Mutating a minibinder against a thioesterase

The target was a thioesterase from Actinomycetes, possibly a single domain of it.

Target sequence: MSYISLIRPRWSDMDVYGHVNHANMVTLLEEARIPLLFGDAVRAGLTELPKGIVVVKLAVHYRSPIVVSDQDIRVEISLKDLKHASFTLGYRVHSGPAEADKVAVTAETVLAPFDTASERPRRLTEDERAFLEKGFADA

Starting minibinder: GAKIYPFDGRYNIVAILEFRERLYMIVRESKNKVQVFDLDTGEYIYVDVTSDDPYDIAREVIKHL

Here is the predicted structure of the unmutated complex.
């Protein structure tokens, strides 16, 4: 199951060819996960999770260009791996808003939670792990 | 081999170390000590260090893994 995010690229995300700039794609991936981590997780009582997350590793595969238009792009987010102190999100970025629109970009991010008070990496709590497992089963 | 990814600024992270298919986060504990945190297990060790250079620190850390 995947979490679905609809993102509107801005004119400023565009390169000289009218496509989403490859560096700005990374910003759009971050925007896509915000409703999950800052919305749904907080509503589930996980207020510490969004306060301290570090991106440890990012991989992006640019399969085809995305034309910047007045349409949203669909980003499907899935849980690829769940460790004790990190988790991996996978992304399928469509060229348009519909499920049938071509997947133009795939990516993965490895994310690690941090305790901002101690400034140390930390383990995911049982509730955080359950949220991550459930959040992609229902979304 | 080992892949060392220096990290500057946030949360006193010195580097991300990829070693034997594991990711570690190396975090400054004090002037002469780092915490080496296994991102798979959440377990950690401390390693004494004498250099501020992320590559020297990572090389010393590897001796303890």
């Amino acid at each position: 199951m995947s979490y679905i995010s609809l993102i509107r690229p801005r004119w400023s995300d565009m390169d000289v060819y009218g496509h989403v700039n490859h560096a700005n794609m990374v910003t759009l991936l971050e925007e896509a996960r915000i409703p999950l981590l800052f919305g749904d997780a907080v509503r589930a009582g996980l207020t510490e999770l969004p306060k301290g997350i570090v991106v440890v590793k990012l991989a992006v595969h640019y399969r085809s260009p995305i034309v910047v238009s007045d349409q949203d792009i669909r980003v499907e987010i899935s849980l690829k791996d769940l460790k004790h102190a990190s988790f991996t999100l996978g992304y399928r970025v469509h060229s348009g808003p519909a499920e049938a629109d071509k997947v133009a970009v795939t990516a993965e991010t490895v994310l690690a939670p941090f305790d901002t008070a101690s400034e140390r990496p930390r383990r995911l709590t049982e509730d955080e792990r359950a949220f991550l497992e459930k959040g992609f089963a229902d979304a | 081999g080992a892949k060392i990814y220096p990290f500057d600024g946030r949360y006193n992270i010195v580097a991300i170390l990829e070693f034997r298919e594991r990711l570690y986060m190396i975090v400054r504990e004090s002037k002469n000590k780092v915490q080496v945190f296994d991102l798979d297990t959440g377990e950690y060790i401390y390693v004494d260090v004498t250099s501020d250079d992320p590559y020297d620190i990572a090389r010393e850390v590897i001796k303890h893994l």

All structures and effects described here came from computation, and none was measured experimentally.

The first candidate was Y11V+L23W+M25V+L39Y. In the binder's loops, Y11 had touched target V54 and F114, while L39 met target V56 and hydrogen-bonded to A85 and S86. On strand 3, L23 had covered target V110, and M25 target F114 and P121. The result was a large predicted loss. Y39 kept the backbone bonds and W23 shifted to target V56 and K57, but both new valines let go of F114, probably leaving that hydrophobic surface poorly covered.

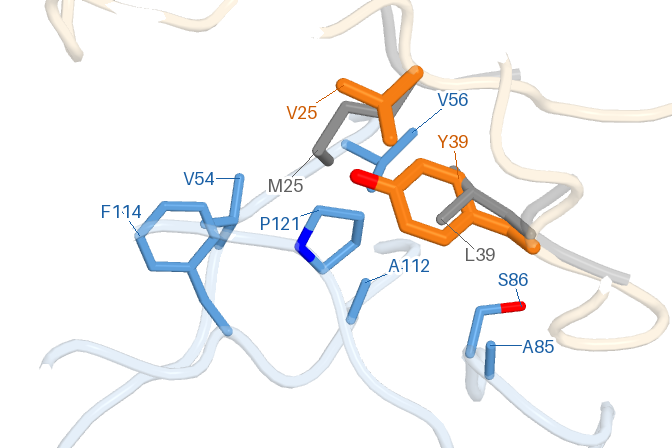
L39Y and M25V near target V56, A85, F114 and P121, with old side chains gray, new ones orange and target residues blue. Each close-up shows one of several predicted models, with close polar atoms joined by dashes; the text goes by what most predictions agree on, which may be fewer bonds.

Next, E18R+R28N was made on the starting design. Binder E18, on strand 2, had formed a salt bridge with target K57, while R28 only grazed target R120. A predicted loss followed. N28 gained a backbone hydrogen bond to R120, but R18 found no partner, perhaps because it placed a positive charge near the lysine.

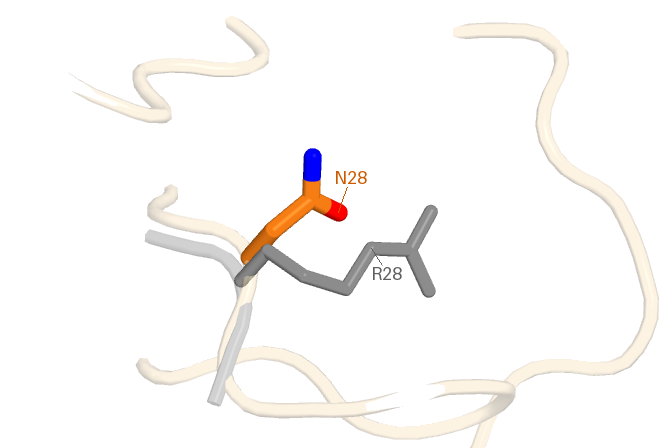
R28N, with no target residue near enough to draw.

M25W+Q35F+F37L+D40H again altered the binder methionine against target F114 and P121. On strand 4, Q35 had brushed target R120 and P121, and F37 lay against A85, P121 and R122. Loop residue D40 had a salt bridge to target K83 and a backbone bond to H84. The predicted loss was large, and the binder could not be placed reliably. Crowding by tryptophan was one possible cause.

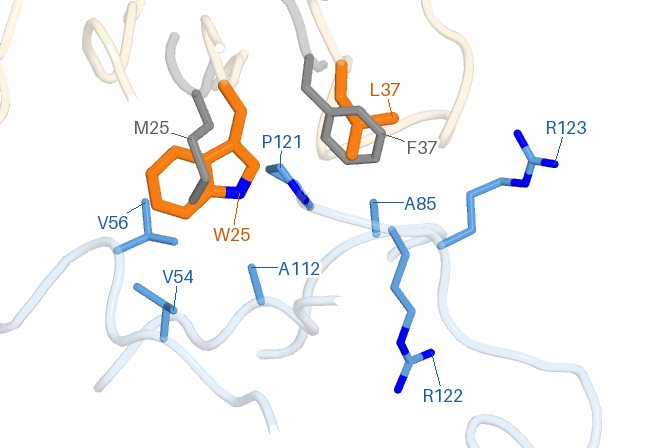
M25W and F37L near target V54, V56, A85, P121 and R122.

In Y11L+V27S+R28L+D40N, the binder positions had faced target V54 and F114, P121, R120, and K83 and H84, respectively. This brought a predicted loss. L11 reached target F114 and E119 but left V54, S27 left P121, and neutral N40 could not form the salt bridge. Thinner hydrophobic cover may have contributed.

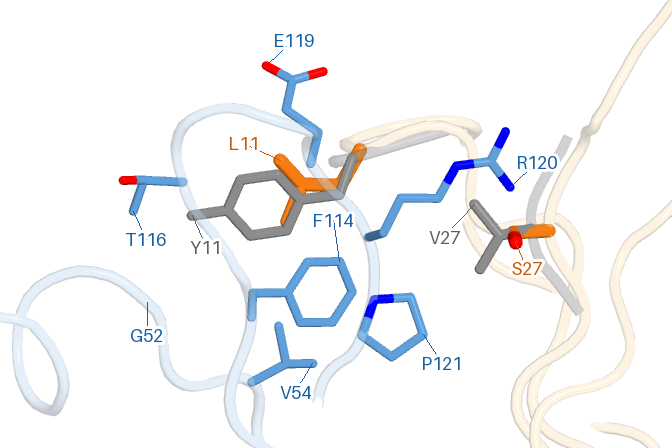
Y11L and V27S near target V54, F114, E119 and P121.

F7W+Q35F+F37M+E43D changed binder F7, a loop residue against target V54, along with Q35 and F37 beside target P121, and E43, which had no lasting contact. It gave a predicted gain and became the running best. W7 stayed on V54, F35 rested against target R120 and P121, M37 kept P121 and R122, and binder Y46 gained a hydrogen bond to R120. A phenyl ring plausibly suited the proline and the arginine's carbon chain, although no mutation was tested alone.

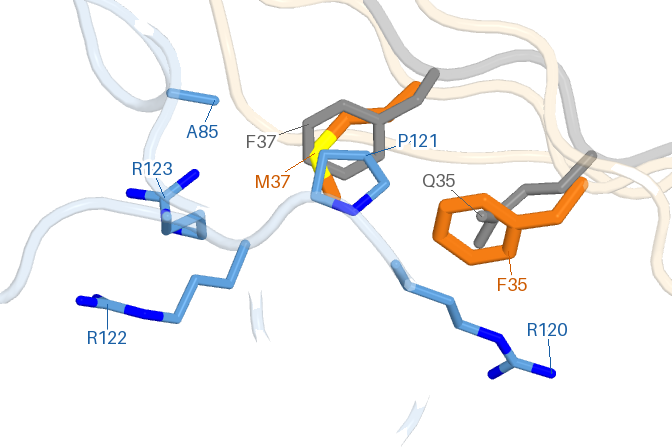
F37M and Q35F near target A85, R120, P121 and R122.

On this new background came V27A+F35L+L39I+G42R. Binder V27 had been skimming target E119 and P121, and G42 target H84, A85 and R123. F35 covered target R120 and P121, and L39 contacted V56 and A112 while bonding to A85 and S86. A large predicted loss resulted, with no dependable binding arrangement. Beta-branching at 39 might have disturbed the backbone pairing, or R42 might have been repelled by target R123.

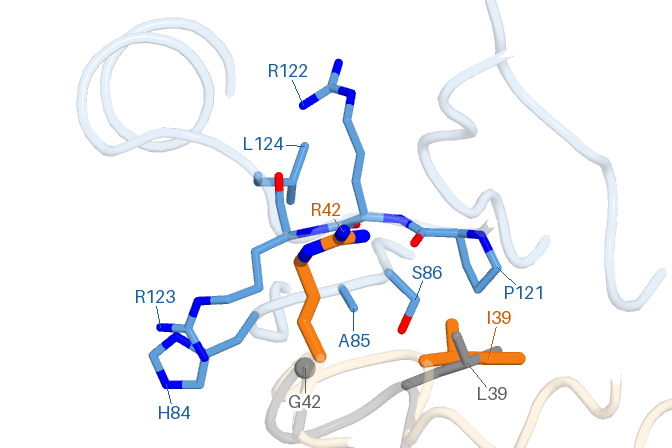
L39I and G42R laid onto the earlier design's pose, near target H84, A85, S86 and R123.

I16S+E29Q+M37Y+D40T replaced binder I16, on strand 2 against target V56, and M37, against target P121 and R122. It also replaced E29 and D40, the salt-bridge partners of target R120 and K83. The candidate suffered a large predicted loss. Both bridges vanished, S16 hardly reached V56, and Y37 exchanged R122 for R120. Removing two acids from a basic surface was a likely cost.

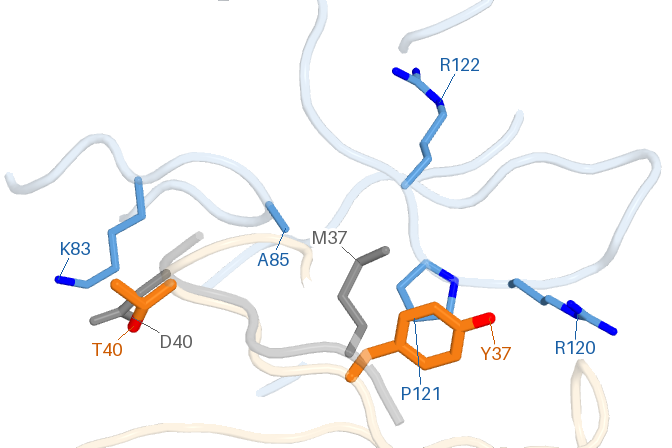
D40T and M37Y near target K83, R120, P121 and R122.

Y11T+E18F+D40A+T41E involved binder Y11, now against target F114, T116 and E119, the acids paired with target K57 and K83, and T41, whose backbone bonded to target R123. The outcome was a predicted loss. Backbone bonds at 40 and 41 survived, as they need no particular side chain. However, both salt bridges disappeared and T11 only brushed E119, which probably outweighed what remained.

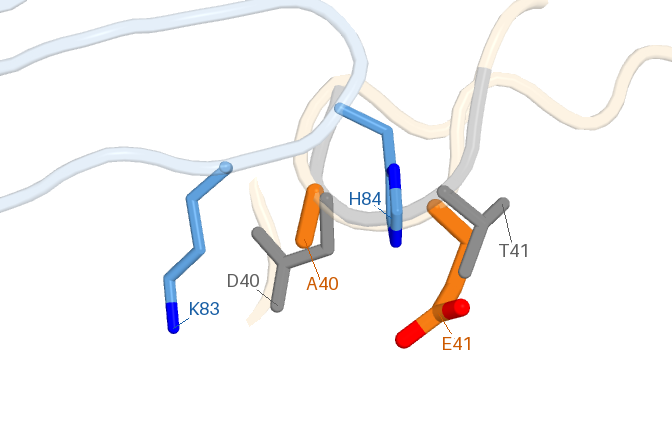
D40A and T41E near target K83 and H84.

With I13V+I16K+E18N+D40E, the binder isoleucines on target F114 and V56 changed, together with the same two acids. There was a large predicted loss. V13 kept F114 and K16 hydrogen-bonded to the V56 backbone, but neither N18 nor E40 made a salt bridge. The longer acid apparently could not stand in for aspartate, and lysine may have sat poorly against valine.

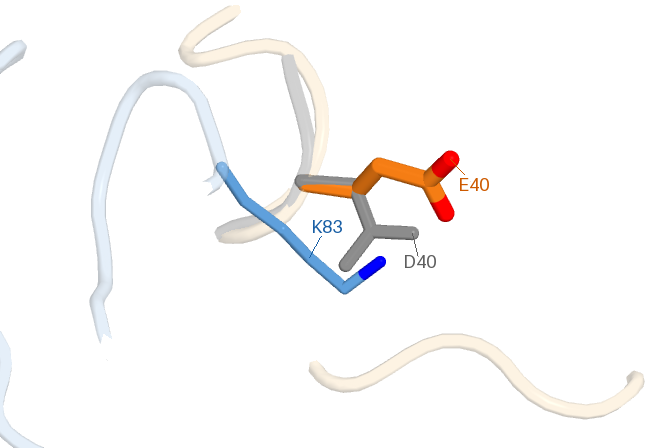
D40E beside target K83.

D8E+M25I paired a binder loop residue lacking stable contacts with the methionine against target V54, F114 and P121. A predicted gain made this the running best. I25 kept F114 and P121, binder Y11 and V27 regained target V54 and P121, and E8 remained free. Neighbouring side chains may have settled better, but the contacts offered no clear explanation.

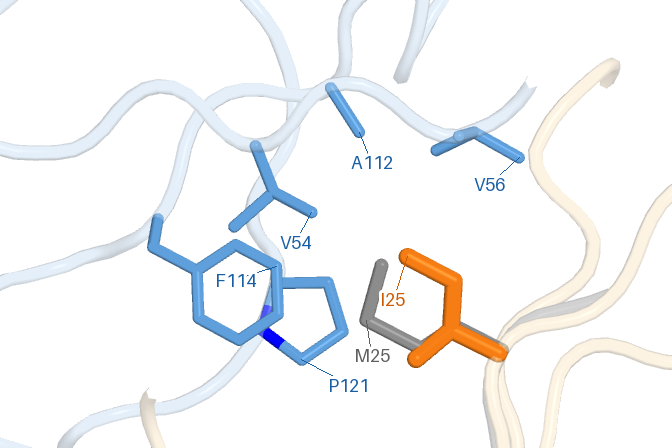
M25I near target V54, F114 and P121.

R10P+R22K+I25M+Y46D followed. Binder R10 had lightly touched target K51 and I53, R22 had no partner, I25 met target F114 and P121, and Y46, on strand 5, hydrogen-bonded to target R120. The prediction was essentially unchanged, so the running best stood. M25 regained V54, while P10, K22 and D46 made no lasting contacts. This suggested that the Y46 bond was dispensable and that position 25 accepted either residue.

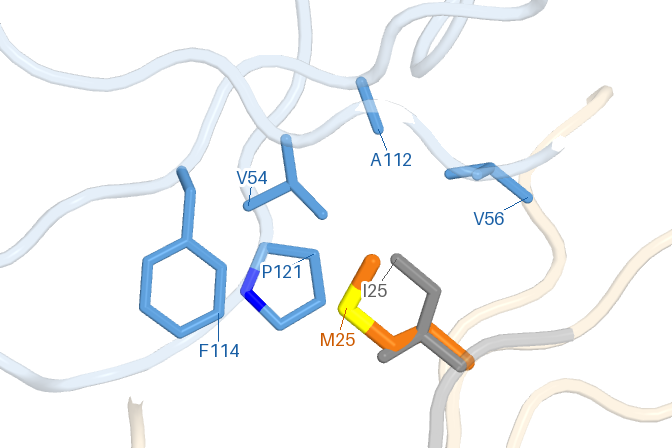
I25M near target V54, F114 and P121.

A2P+I25M+V27T+A58G altered two binder residues without target contacts, A2 in a loop and A58 in the helix, plus I25 on target F114 and P121 and V27 on P121. This produced a predicted gain, and all four mutations entered the running best. M25 added V54, T27 turned to F114, and binder N12 engaged target E119. The E18 bridge to target K57 disappeared, so it seemed inessential. Since I25M had just appeared without a gain, the other mutations probably contributed.

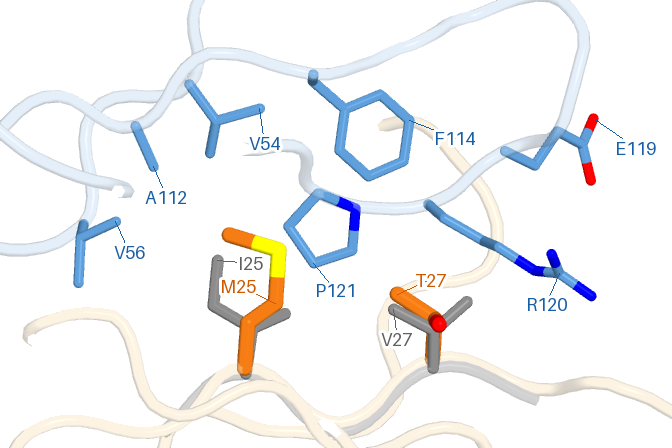
I25M and V27T near target V54, F114, E119 and P121.

In I16V+E21D+T27I+M37F, binder I16 had touched target V56, T27 target F114, and M37 target P121 and R122, while E21 touched nothing consistently. It ended in a predicted loss. V16 kept V56, I27 moved to P121, F37 added A85, and the K57 bridge returned. Binder N12 and I13, however, lost their packing with target E119 and V54, hinting at an unfavourable shift of their loop.

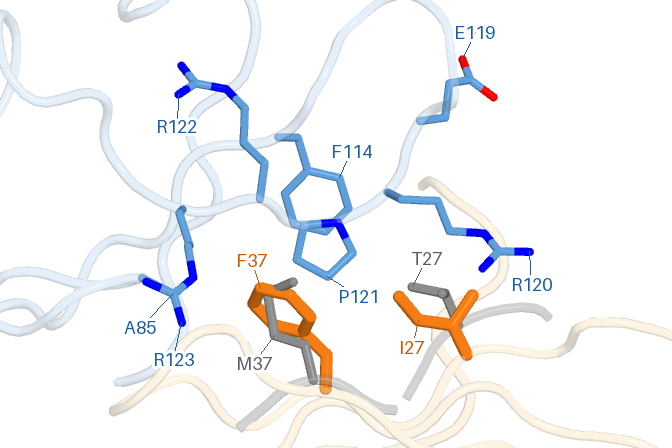
M37F and T27I near target A85, F114, P121 and R122.

Y46F+V49I removed the binder hydroxyl at the position bonded to target R120 and enlarged a loop valine that had no partner. No appreciable change was predicted, and neither mutation was kept. F46 leaned on R120 instead and I49 stayed free, again suggesting that the hydrogen bond mattered little.

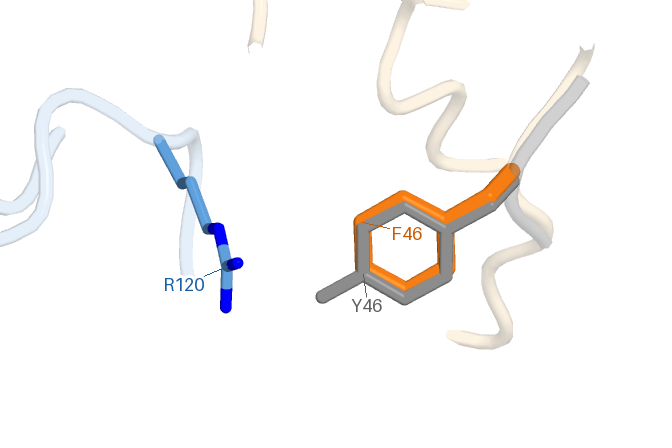
Y46F beside target R120.

Y11L+E29R+M37K+D40E changed binder Y11 on target V54, F114 and T116, E29 bridged to R120, M37 on P121 and R122, and D40, now touching K83 and H84 without a salt bridge. The predicted loss was large, leaving no trustworthy model of the complex. Two new positive charges facing the target's arginines were a plausible reason.

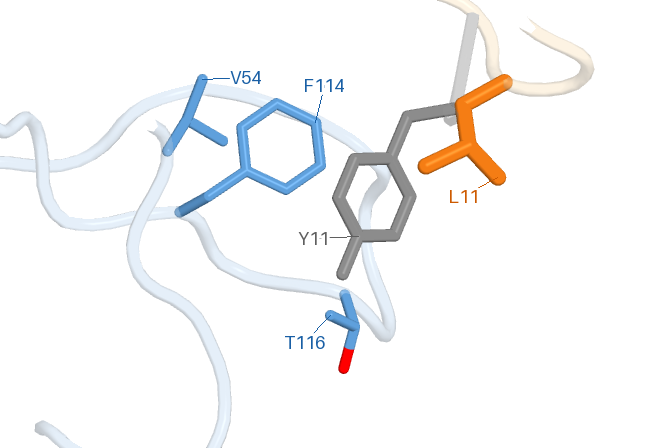
Y11L laid onto the earlier design's pose, near target V54, F114 and T116.

W7F+F35Q+T41D+G58A restored three starting residues and replaced the threonine bonded to target R123. Binder W7 had contacted target V54, F35 target R120 and P121, and G58 nothing. A large predicted loss ensued. F7 and D41 kept their partners, but Q35 only grazed its two, and binder N12 and M25 lost packing with target E119 and V54. This fitted an important role for F35 without isolating it.

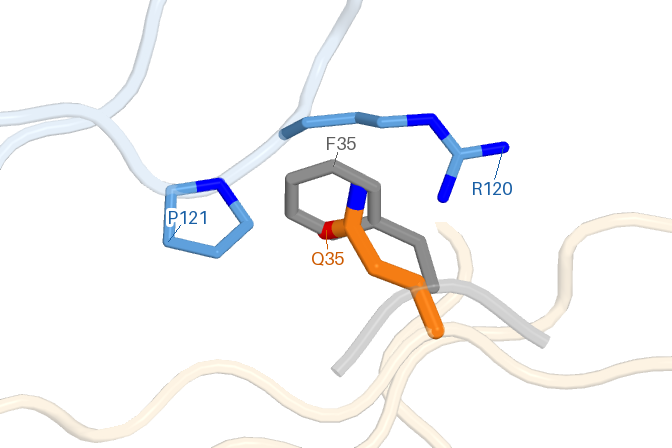
F35Q near target R120 and P121.

E29D+F35V+D38P+L39R affected binder E29 and F35 at target R120, D38 lightly touching target A85, and L39, with its contacts to V56 and A112 and its backbone bonds. The calculation showed a large predicted loss and could not settle on a binding position. Proline may have distorted the strand leading into those bonds, and arginine was probably ill suited to the leucine's hydrophobic site.

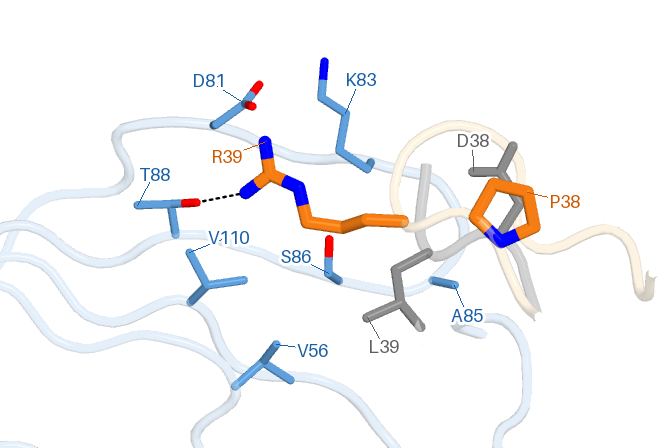
L39R and D38P near target V56, K83, A85 and S86.

N12K+F35Y+M37L+Y46D replaced binder N12, hydrogen-bonded to the backbone of target E119, along with F35, M37 and Y46 around target R120 to R122. This gave a large predicted loss. K12 lost its bond and D46 had no partner, although Y35 and L37 kept their contacts. Y46D had been tolerated earlier, which cast suspicion on the other three, but the contacts did not distinguish among them.

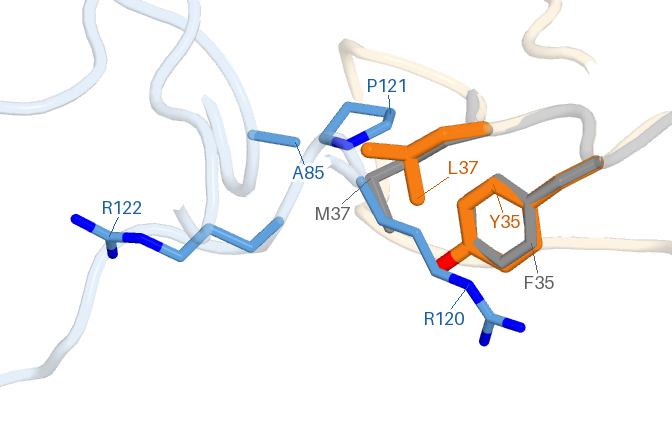
M37L and F35Y near target A85, R120, P121 and R122.

The overall best was therefore the twelfth candidate, carrying A2P+F7W+D8E+V27T+Q35F+F37M+E43D+A58G relative to the start. It showed a large predicted gain over that design, with a confidently modelled interface.

Final minibinder: GPKIYPWEGRYNIVAILEFRERLYMITRESKNKVFVMDLDTGDYIYVDVTSDDPYDIGREVIKHL

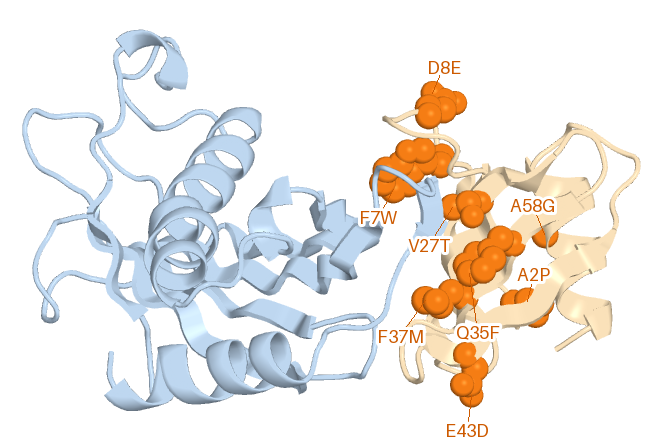
The whole final complex, with the target pale blue, the binder pale orange and side chains differing from the start as orange spheres.

Overall, the predictions favored broad hydrophobic cover of the target's strand residues V54, V56, F114 and P121. The binder supplied it with aromatic W7 and Y11, isoleucines at 13 and 16, and methionine or isoleucine at 25, next to a small T27. Along target R120 to R122, they favored phenylalanine at 35, flexible methionine at 37 and glutamate at 29, with N12 bonding to nearby E119. Against target K83 to S86, they favored L39 and D40 with their backbone pairing intact, while T41 bonded to R123. The E18 salt bridge and the Y46 hydrogen bond appeared optional.

The predictions disfavored shrinking binder positions 11, 16 or 35, replacing L39 or D40, and bringing positive charges toward the target's lysines and arginines. Because mutations always came in groups, these preferences were inferred from recurring patterns and remained uncertain for any single residue.